The target was THAP domain-containing protein 9 from Formicinae ants, possibly a single domain of it: MSINAEPGFQDVLSALRQLKDEDRDCNLVFDSLAIRKQVMWDKQCQKYIGYCNYGNELHLEGSGTVATEVLVFMLVGISGKWKWPIGYFFIDKIKAVIQAEIIKTAFTLAGNAGVRVCSITCDGAITNIRTLEILG

The starting design was an 87-residue helical minibinder: NIIYAVIEALFSILRSVMAKYNSSPSGKKKIKENYKKIFKKVLKKVKKFVKKKYKKKLSKKEIEEIIEIAEKIIKKLLKLLIKFDIN

Backbone model:
């Protein structure tokens, strides 16, 4: 899974583990960003694997379609002292159950880095509302 | 896939640049300047990465299109950081 594999992510983990206790509460923020088809070699229909990759830790398969968005995740320290983009996923109209599993994984990884996710922020899209309902 | 590699590099570069700013919140005026500096620095590094890696593989027009995509993504990420940093 790309969320934890990058060299820059190890620097984030080190920084999070060094936080003072008063700075460990954070907000998990996620949103999606559109990407242009021209770069995706989309002149032809592509039955491509790997574009919708939800990570090995979730034991989920990619959709086989060309990704149209990047789903991004950030942690924002509530004390206002830090913000880290922590992960991204290539998606095409992600389903709420899949998004909820990604968020649960983010909670576990944040906890392992010693920070506490106190809130979740996203826009009011129907899929995001359903995702939050699934999480409870 | 070229866009996946560019986005991976973009995130790595953004994290590296942001490390300088993450424990030193500035005044309101300096906050605007810090985000502008971050954008310029990340974009410059992403442009260098894309040109170096794909100069021989892609046309000039294709490279420019990839950079435009990266620029939009950087702007959106910084906009999210501003939206949720109400200091």
């Amino acid at each position: 899974m790309s969320i934890n594999a990058e060299p820059g992510f190890q620097d984030v983990l080190s920084a999070l583990r060094q936080l003072k206790d008063e700075d460990r509460d954070c907000n998990l923020v996620f949103d999606s960003l559109a990407i242009r088809k021209q770069v995706m070699w989309d002149k032809q229909c592509q039955k491509y694997i790997g574009y919708c990759n939800y990570g090995n830790e979730l034991h989920l398969e990619g959709s086989g379609t060309v990704a149209t968005e990047v789903l991004v995740f950030m942690l924002v320290g509530i004390s206002g002292k830090w913000k880290w983009p922590i992960g991204y996923f290539f998606i095409d109209k992600i389903k709420a159950v899949i998004q909820a599993e990604i968020i649960k994984t983010a909670f576990t990884l944040a906890g392992n880095a010693g920070v506490r996710v106190c809130s979740i922020t996203c826009d009011g899209a129907i899929t995001n509302i359903r995702t939050l309902e699934i999480l409870g | 896939n070229i866009i996946y590699a560019v986005i991976e590099a973009l995130f790595s570069i953004l994290r590296s640049v942001m490390a300088k700013y993450n424990s030193s919140p500035s005044g309101k005026k300096k906050i605007k300047e810090n985000y502008k500096k971050i954008f310029k620095k990340v974009l410059k590094k992403v442009k260098k990465f894309v040109k170096k890696k794909y100069k021989k593989k892609l046309s000039k027009k294709e490279i420019e299109e990839i950079i435009e995509i990266a620029e939009k993504i950087i702007k959106k990420l910084l906009k999210l950081l501003i939206k949720f940093d109400i200091n």

The site was mostly strands, bordered by loops. Binder helix 1 lay along target K83 to F90, while helix 3 covered target V29, D31, L33, V72 and M74. Every structure and outcome here was computed, with no assay behind it. Each mutant was compared with the baseline, the best design up to that point.

## F84S

We began in helix 3, where binder F84 rested against target V29 and T121. Replacing it with serine was predicted to be tolerated, and the baseline stayed. S84 still reached V29 and met target V76 instead of T121, suggesting that this spot did not need an aromatic ring.

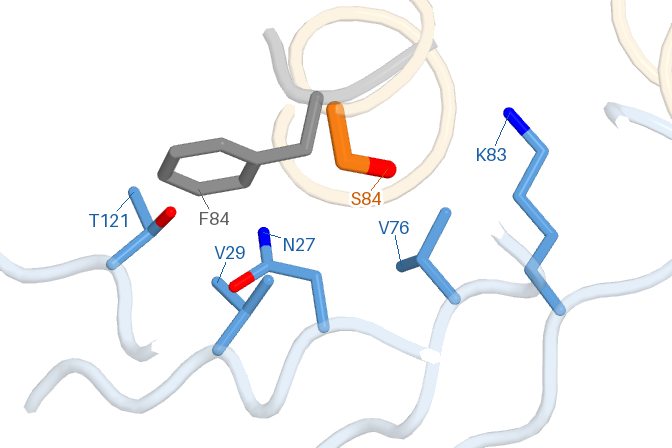
F84S near target V29, V76 and T121, with the old side chain gray, the new one orange and target residues blue. The close-ups each come from a single predicted structure, whose polar contacts are dashed; the text goes by what most predictions agree on, which may be fewer bonds.

## L81M

Binder L81 touched target M74 and K83, with a backbone hydrogen bond to the latter. With methionine there, predicted affinity was far higher, and L81M entered the baseline. M81 lost the hydrogen bond but kept both neighbors and added target P85, while binder Y4 picked up target A5, E6 and P7. The longer, flexible side chain probably fitted this nonpolar patch better.

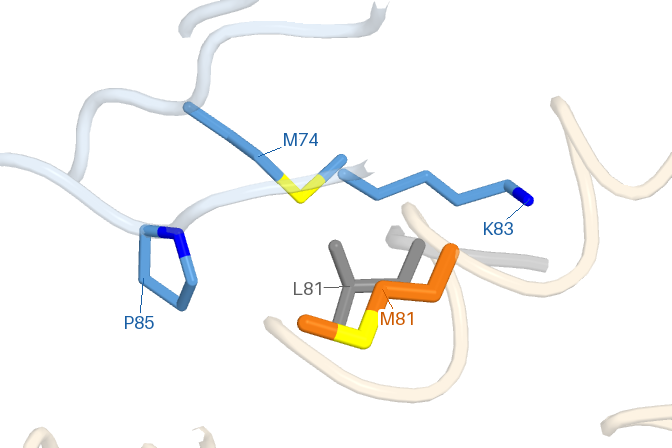
L81M with target M74, K83 and P85.

## E68V

Earlier in helix 3, binder E68 formed a salt bridge with target R36. Valine was computed to be unfavorable and was dropped. V68 found no lasting partner, so the likely cost was a charge pair lost with nothing to replace it.

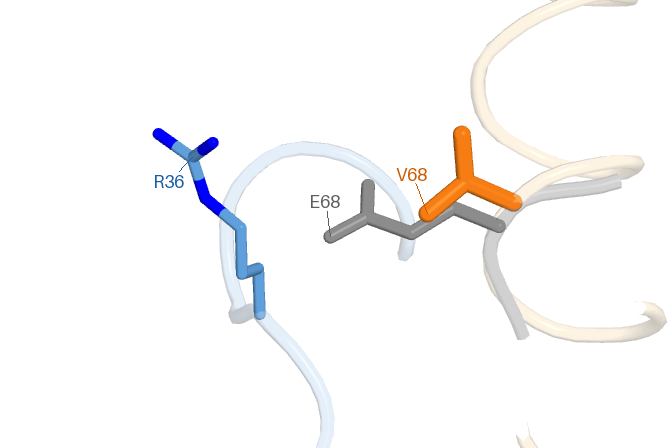
E68V beside target R36.

## L77F

Binder L77 sat on target V72 and P85. Phenylalanine was expected to reduce affinity, so leucine stayed. The ring touched the same residues, but the binder shifted and its N-terminus lost contacts with target D42 and I49. Perhaps the extra bulk fitted only by displacing the binder.

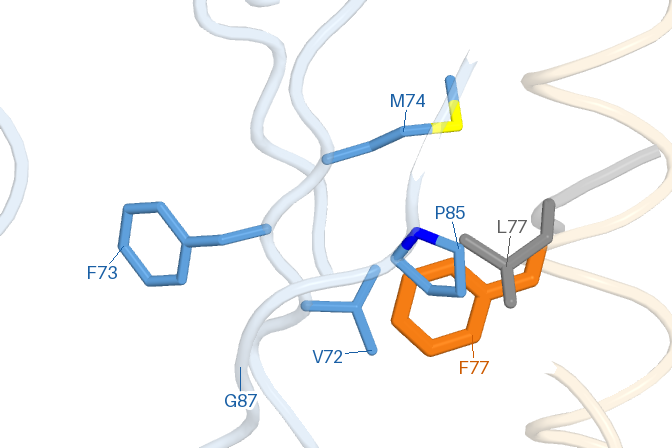
L77F among target V72, M74 and P85.

## E8Y

In helix 1, binder E8 leaned on target A5. The tyrosine mutant ranked worse and was set aside. Y8 kept A5 and added target Q10, while binder I66 lost target M40. These small changes did not clearly explain the result.

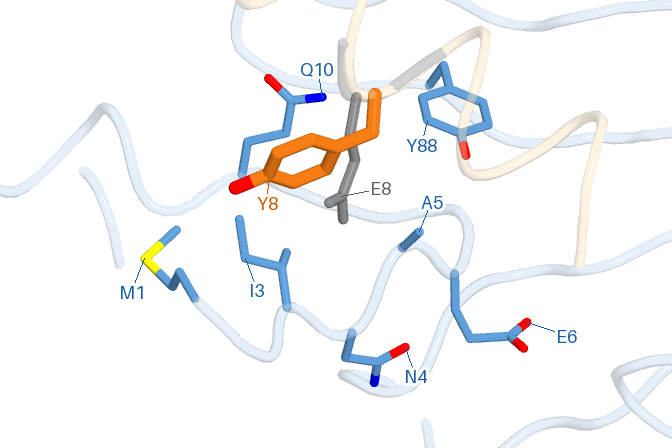
E8Y near target A5, Q10 and Y88.

## N1S

The binder's first residue, N1, lay against target I49. Serine was predicted to be advantageous and joined the baseline. S1 retained I49, hydrogen-bonded to target D42 and paired its backbone with that of target I3. A small polar residue seemed to help fasten this end of the binder.

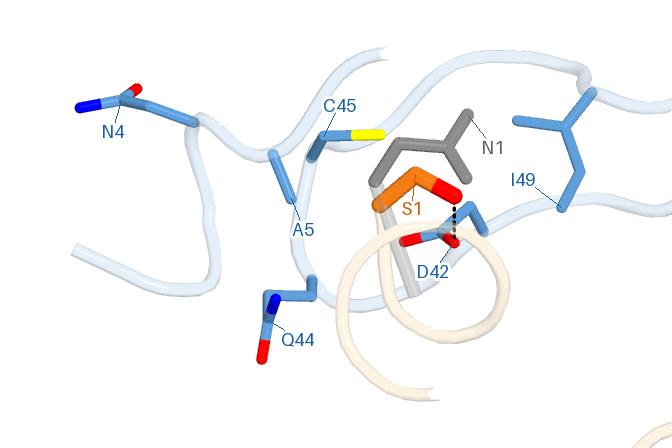
N1S with target D42, Q44 and I49.

## R15V

Binder R15, in helix 1, lay across target V12, W84 and P85. Predicted affinity was far lower with valine, which was discarded. V15 lost P85, the binder moved, and its N-terminal hydrogen bonds to target D42 disappeared. Valine probably lacked the reach and polar end that suited this position.

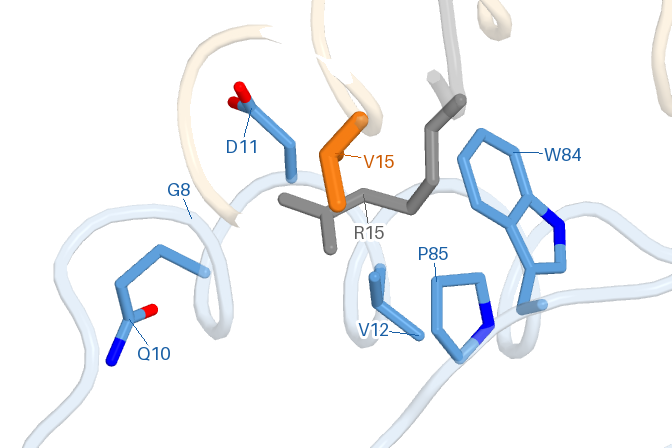
R15V with target V12, W84 and P85.

## E8G

By now binder E8 only grazed target A5 and Q10. Glycine ranked about the same, leaving the baseline unchanged. G8 merely brushed target I3, N4 and Q10, so the glutamate had apparently contributed little.

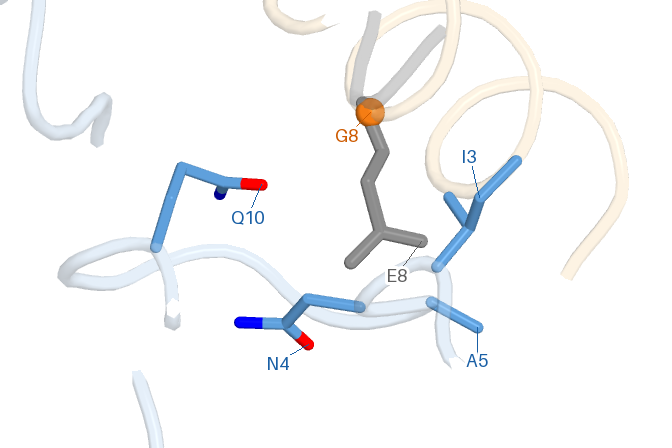
E8G near target I3, N4, A5 and Q10.

## E8N, R15H and F84S

This mutant changed binder E8, at the fringe of target A5 and Q10; R15, on target V12, W84 and P85; and F84, on target V29 and T121. The combination was expected to enhance affinity, and all three substitutions were carried forward.

N8 hydrogen-bonded to target Q10, Y88 and the E6 backbone. H15 kept arginine's neighbors and bonded to the P85 backbone. S84 touched target V76 and bonded to target K83. These polar contacts plausibly helped, but no single substitution could take the credit.

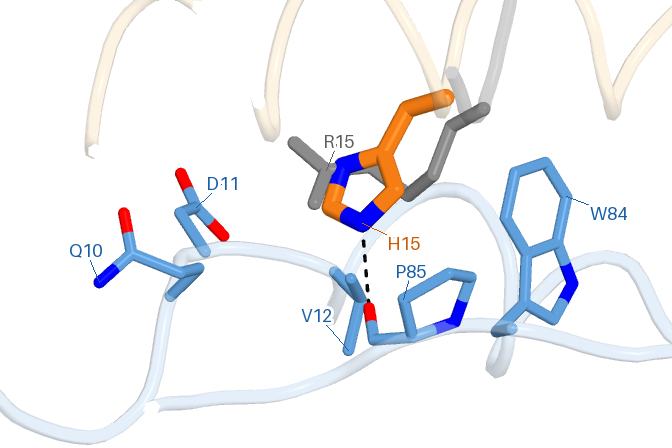
R15H with target V12, W84 and P85.

## I7M, K28Y and E65D

Binder I7 rested on target Y88 and F90, K28 skimmed target G80, and E65 hydrogen-bonded to target Q38. Together, the substitutions were computed to be unfavorable, and none was kept.

M7 held the same partners, Y28 engaged target G80 and K81, and D65 added a salt bridge to target R36. However, binder K61 approached the like-charged R36, and binder M18 lost target W84. Either could have offset the gains.

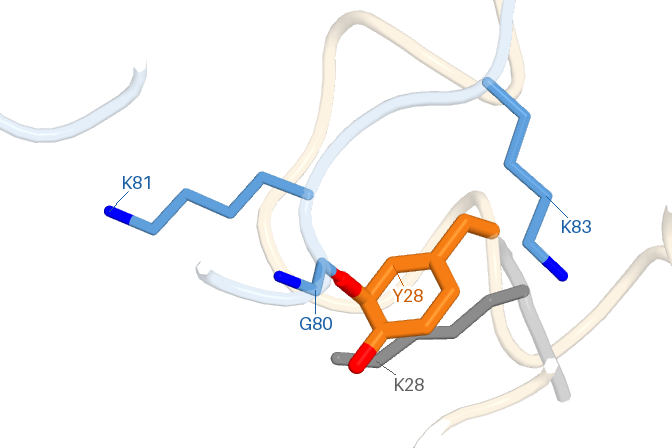
K28Y near target G80, K81 and K83.

## E65H, E68L and L80H

In helix 3, E65 bonded to target Q38, E68 paired with target R36, and L80 touched target V29 and D31. Changing all three was predicted to be tolerated, and the baseline stood.

L68 had no stable contact, but H65 spread over target R36, Q38 and M40, and H80 added a hydrogen bond to D31. These may have compensated for the missing salt bridge.

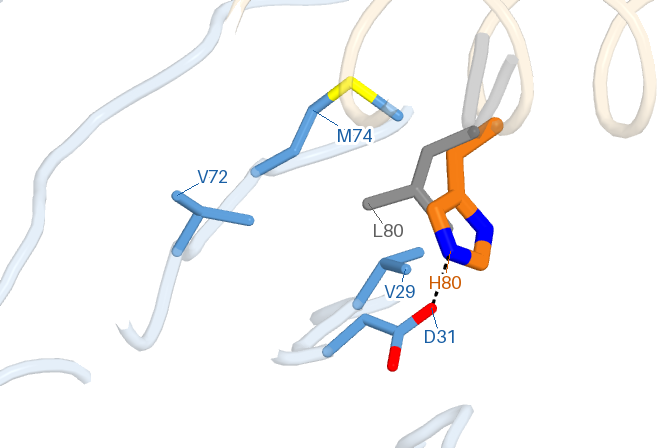
L80H with target V29, D31 and M74.

## I2Y, E65Y and E68D

Binder I2 contacted target D42 and Q44, while E65 and E68 again held target Q38 and R36. Predicted affinity was essentially unchanged, and the substitutions were not adopted.

Y2 preserved a backbone hydrogen bond to D42 and reached target M40 and I49. D68 lost the salt bridge despite its charge, perhaps because it was too short. Y65 covered R36, Q38 and M40 and bonded to the R36 backbone, possibly making up the difference.

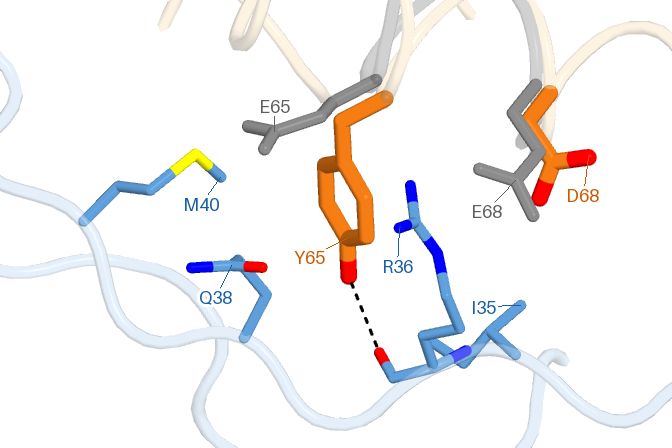
E65Y and E68D near target R36, Q38 and M40.

## H15F

Binder H15 touched target V12, W84 and P85 and hydrogen-bonded to the P85 backbone. Phenylalanine was predicted to be severely damaging, so histidine remained. The binder repositioned, and F15 traded V12 and W84 for target Q10 and Y88. Like valine, this side chain could not donate a hydrogen bond, which may have mattered more than ring shape.

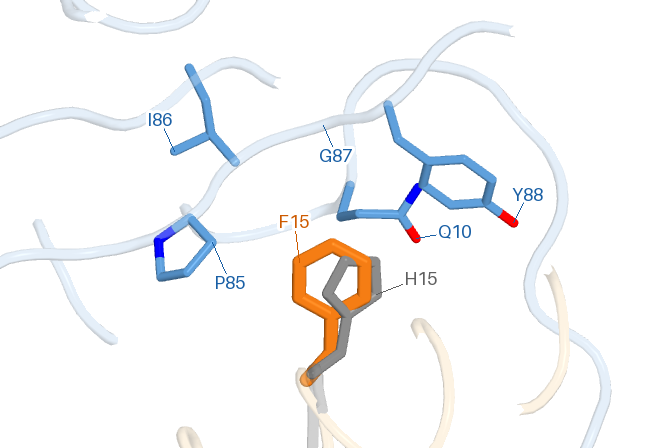
H15F with target Q10, P85 and Y88, showing the old binder laid onto the new pose.

## S1L

Binder S1 hydrogen-bonded to target D42 and to the backbone of target S2 and I3. Leucine ranked far worse and was not retained. L1 touched target I49 and made backbone bonds with S2 and target A5, but the D42 bond was gone. Greasy bulk was apparently a poor exchange for serine's hydroxyl.

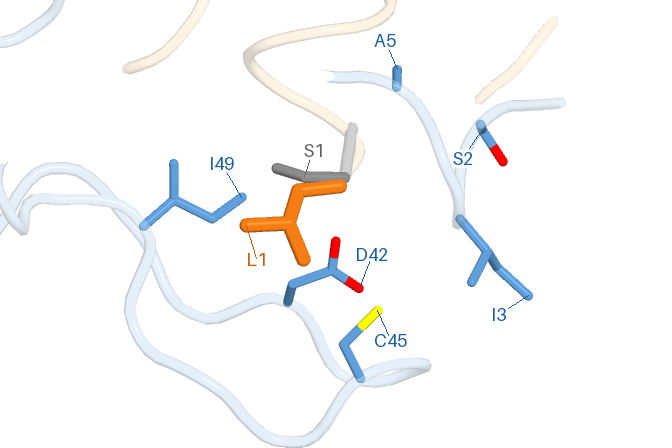
S1L with target S2, D42 and I49.

## F11K

Binder F11 lay over target Q10 and the strand from P85 to Y88. Lysine was expected to reduce affinity sharply, and the baseline held. K11 reached only Y88, and the binder slid, losing N-terminal contacts. A charged, flexible chain probably could not replace a flat ring on this largely nonpolar surface.

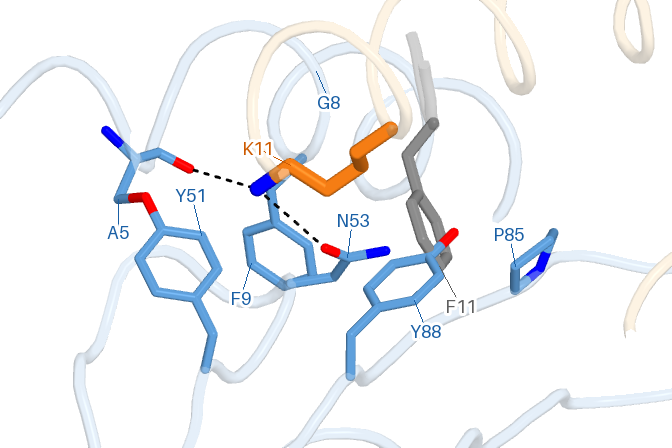
F11K near target P85 and Y88.

## H15M, K28L and I73E

Binder H15 sat among target V12, W84 and P85, K28 just reached target G80, and I73 rested on target L33 and V70. This mutant was computed to be strongly unfavorable and was discarded.

The binder shifted. M15 kept histidine's neighbors without its hydrogen bond, L28 lay along target G80 to K83, and E73 scarcely met target L33 and A34. Losing the donor at 15 or putting charge on a hydrophobic patch at 73 could each have contributed.

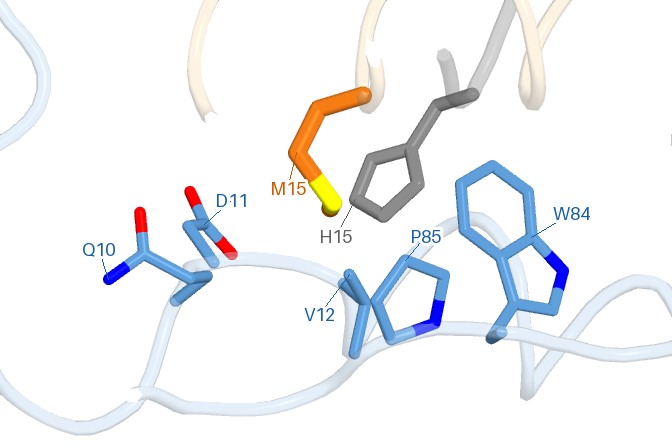
H15M with target V12, W84 and P85.

## What the target wanted

The best design carried N1S, E8N, R15H, L81M and F84S, and ranked far better than the start, with a confidently predicted interface: SIIYAVINALFSILHSVMAKYNSSPSGKKKIKENYKKIFKKVLKKVKKFVKKKYKKKLSKKEIEEIIEIAEKIIKKLLKLMIKSDIN

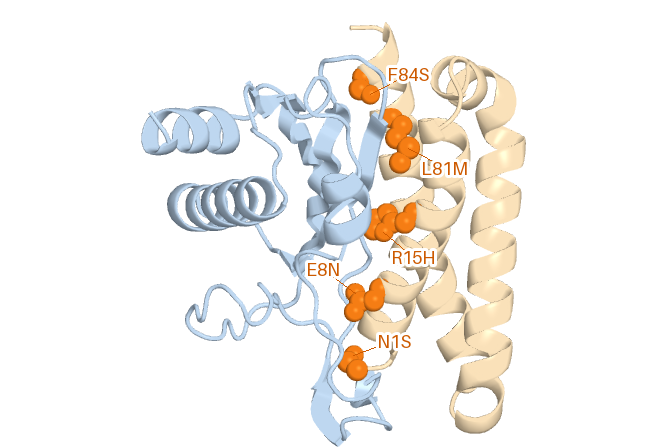
The final complex, with the target pale blue, the binder pale orange and side chains that differ from the start as orange spheres.

The predictions favored a hydrophobic center around target P85: binder F11 along the strand, L77 beside target V72, and flexible M81 reaching target M74. Binder I7 and I73 extended this surface, though neither was changed alone.

Around that center, they favored well-placed polar groups: serine at binder position 1 for target D42, and histidine or arginine at 15 near the target P85 backbone. Target R36 appeared to need a partner, either binder E68 or possibly a ring at 65. Asparagine suited position 8 in combination, and serine sufficed at 84.

The substitutions to avoid, by these predictions, were nonpolar residues at 15, leucine at 1, lysine at 11, aromatic bulk at 8 or 77, and an uncompensated loss of E68. New local contacts were no guarantee of higher predicted affinity, especially when the binder shifted and its N-terminus lost its hold on target D42.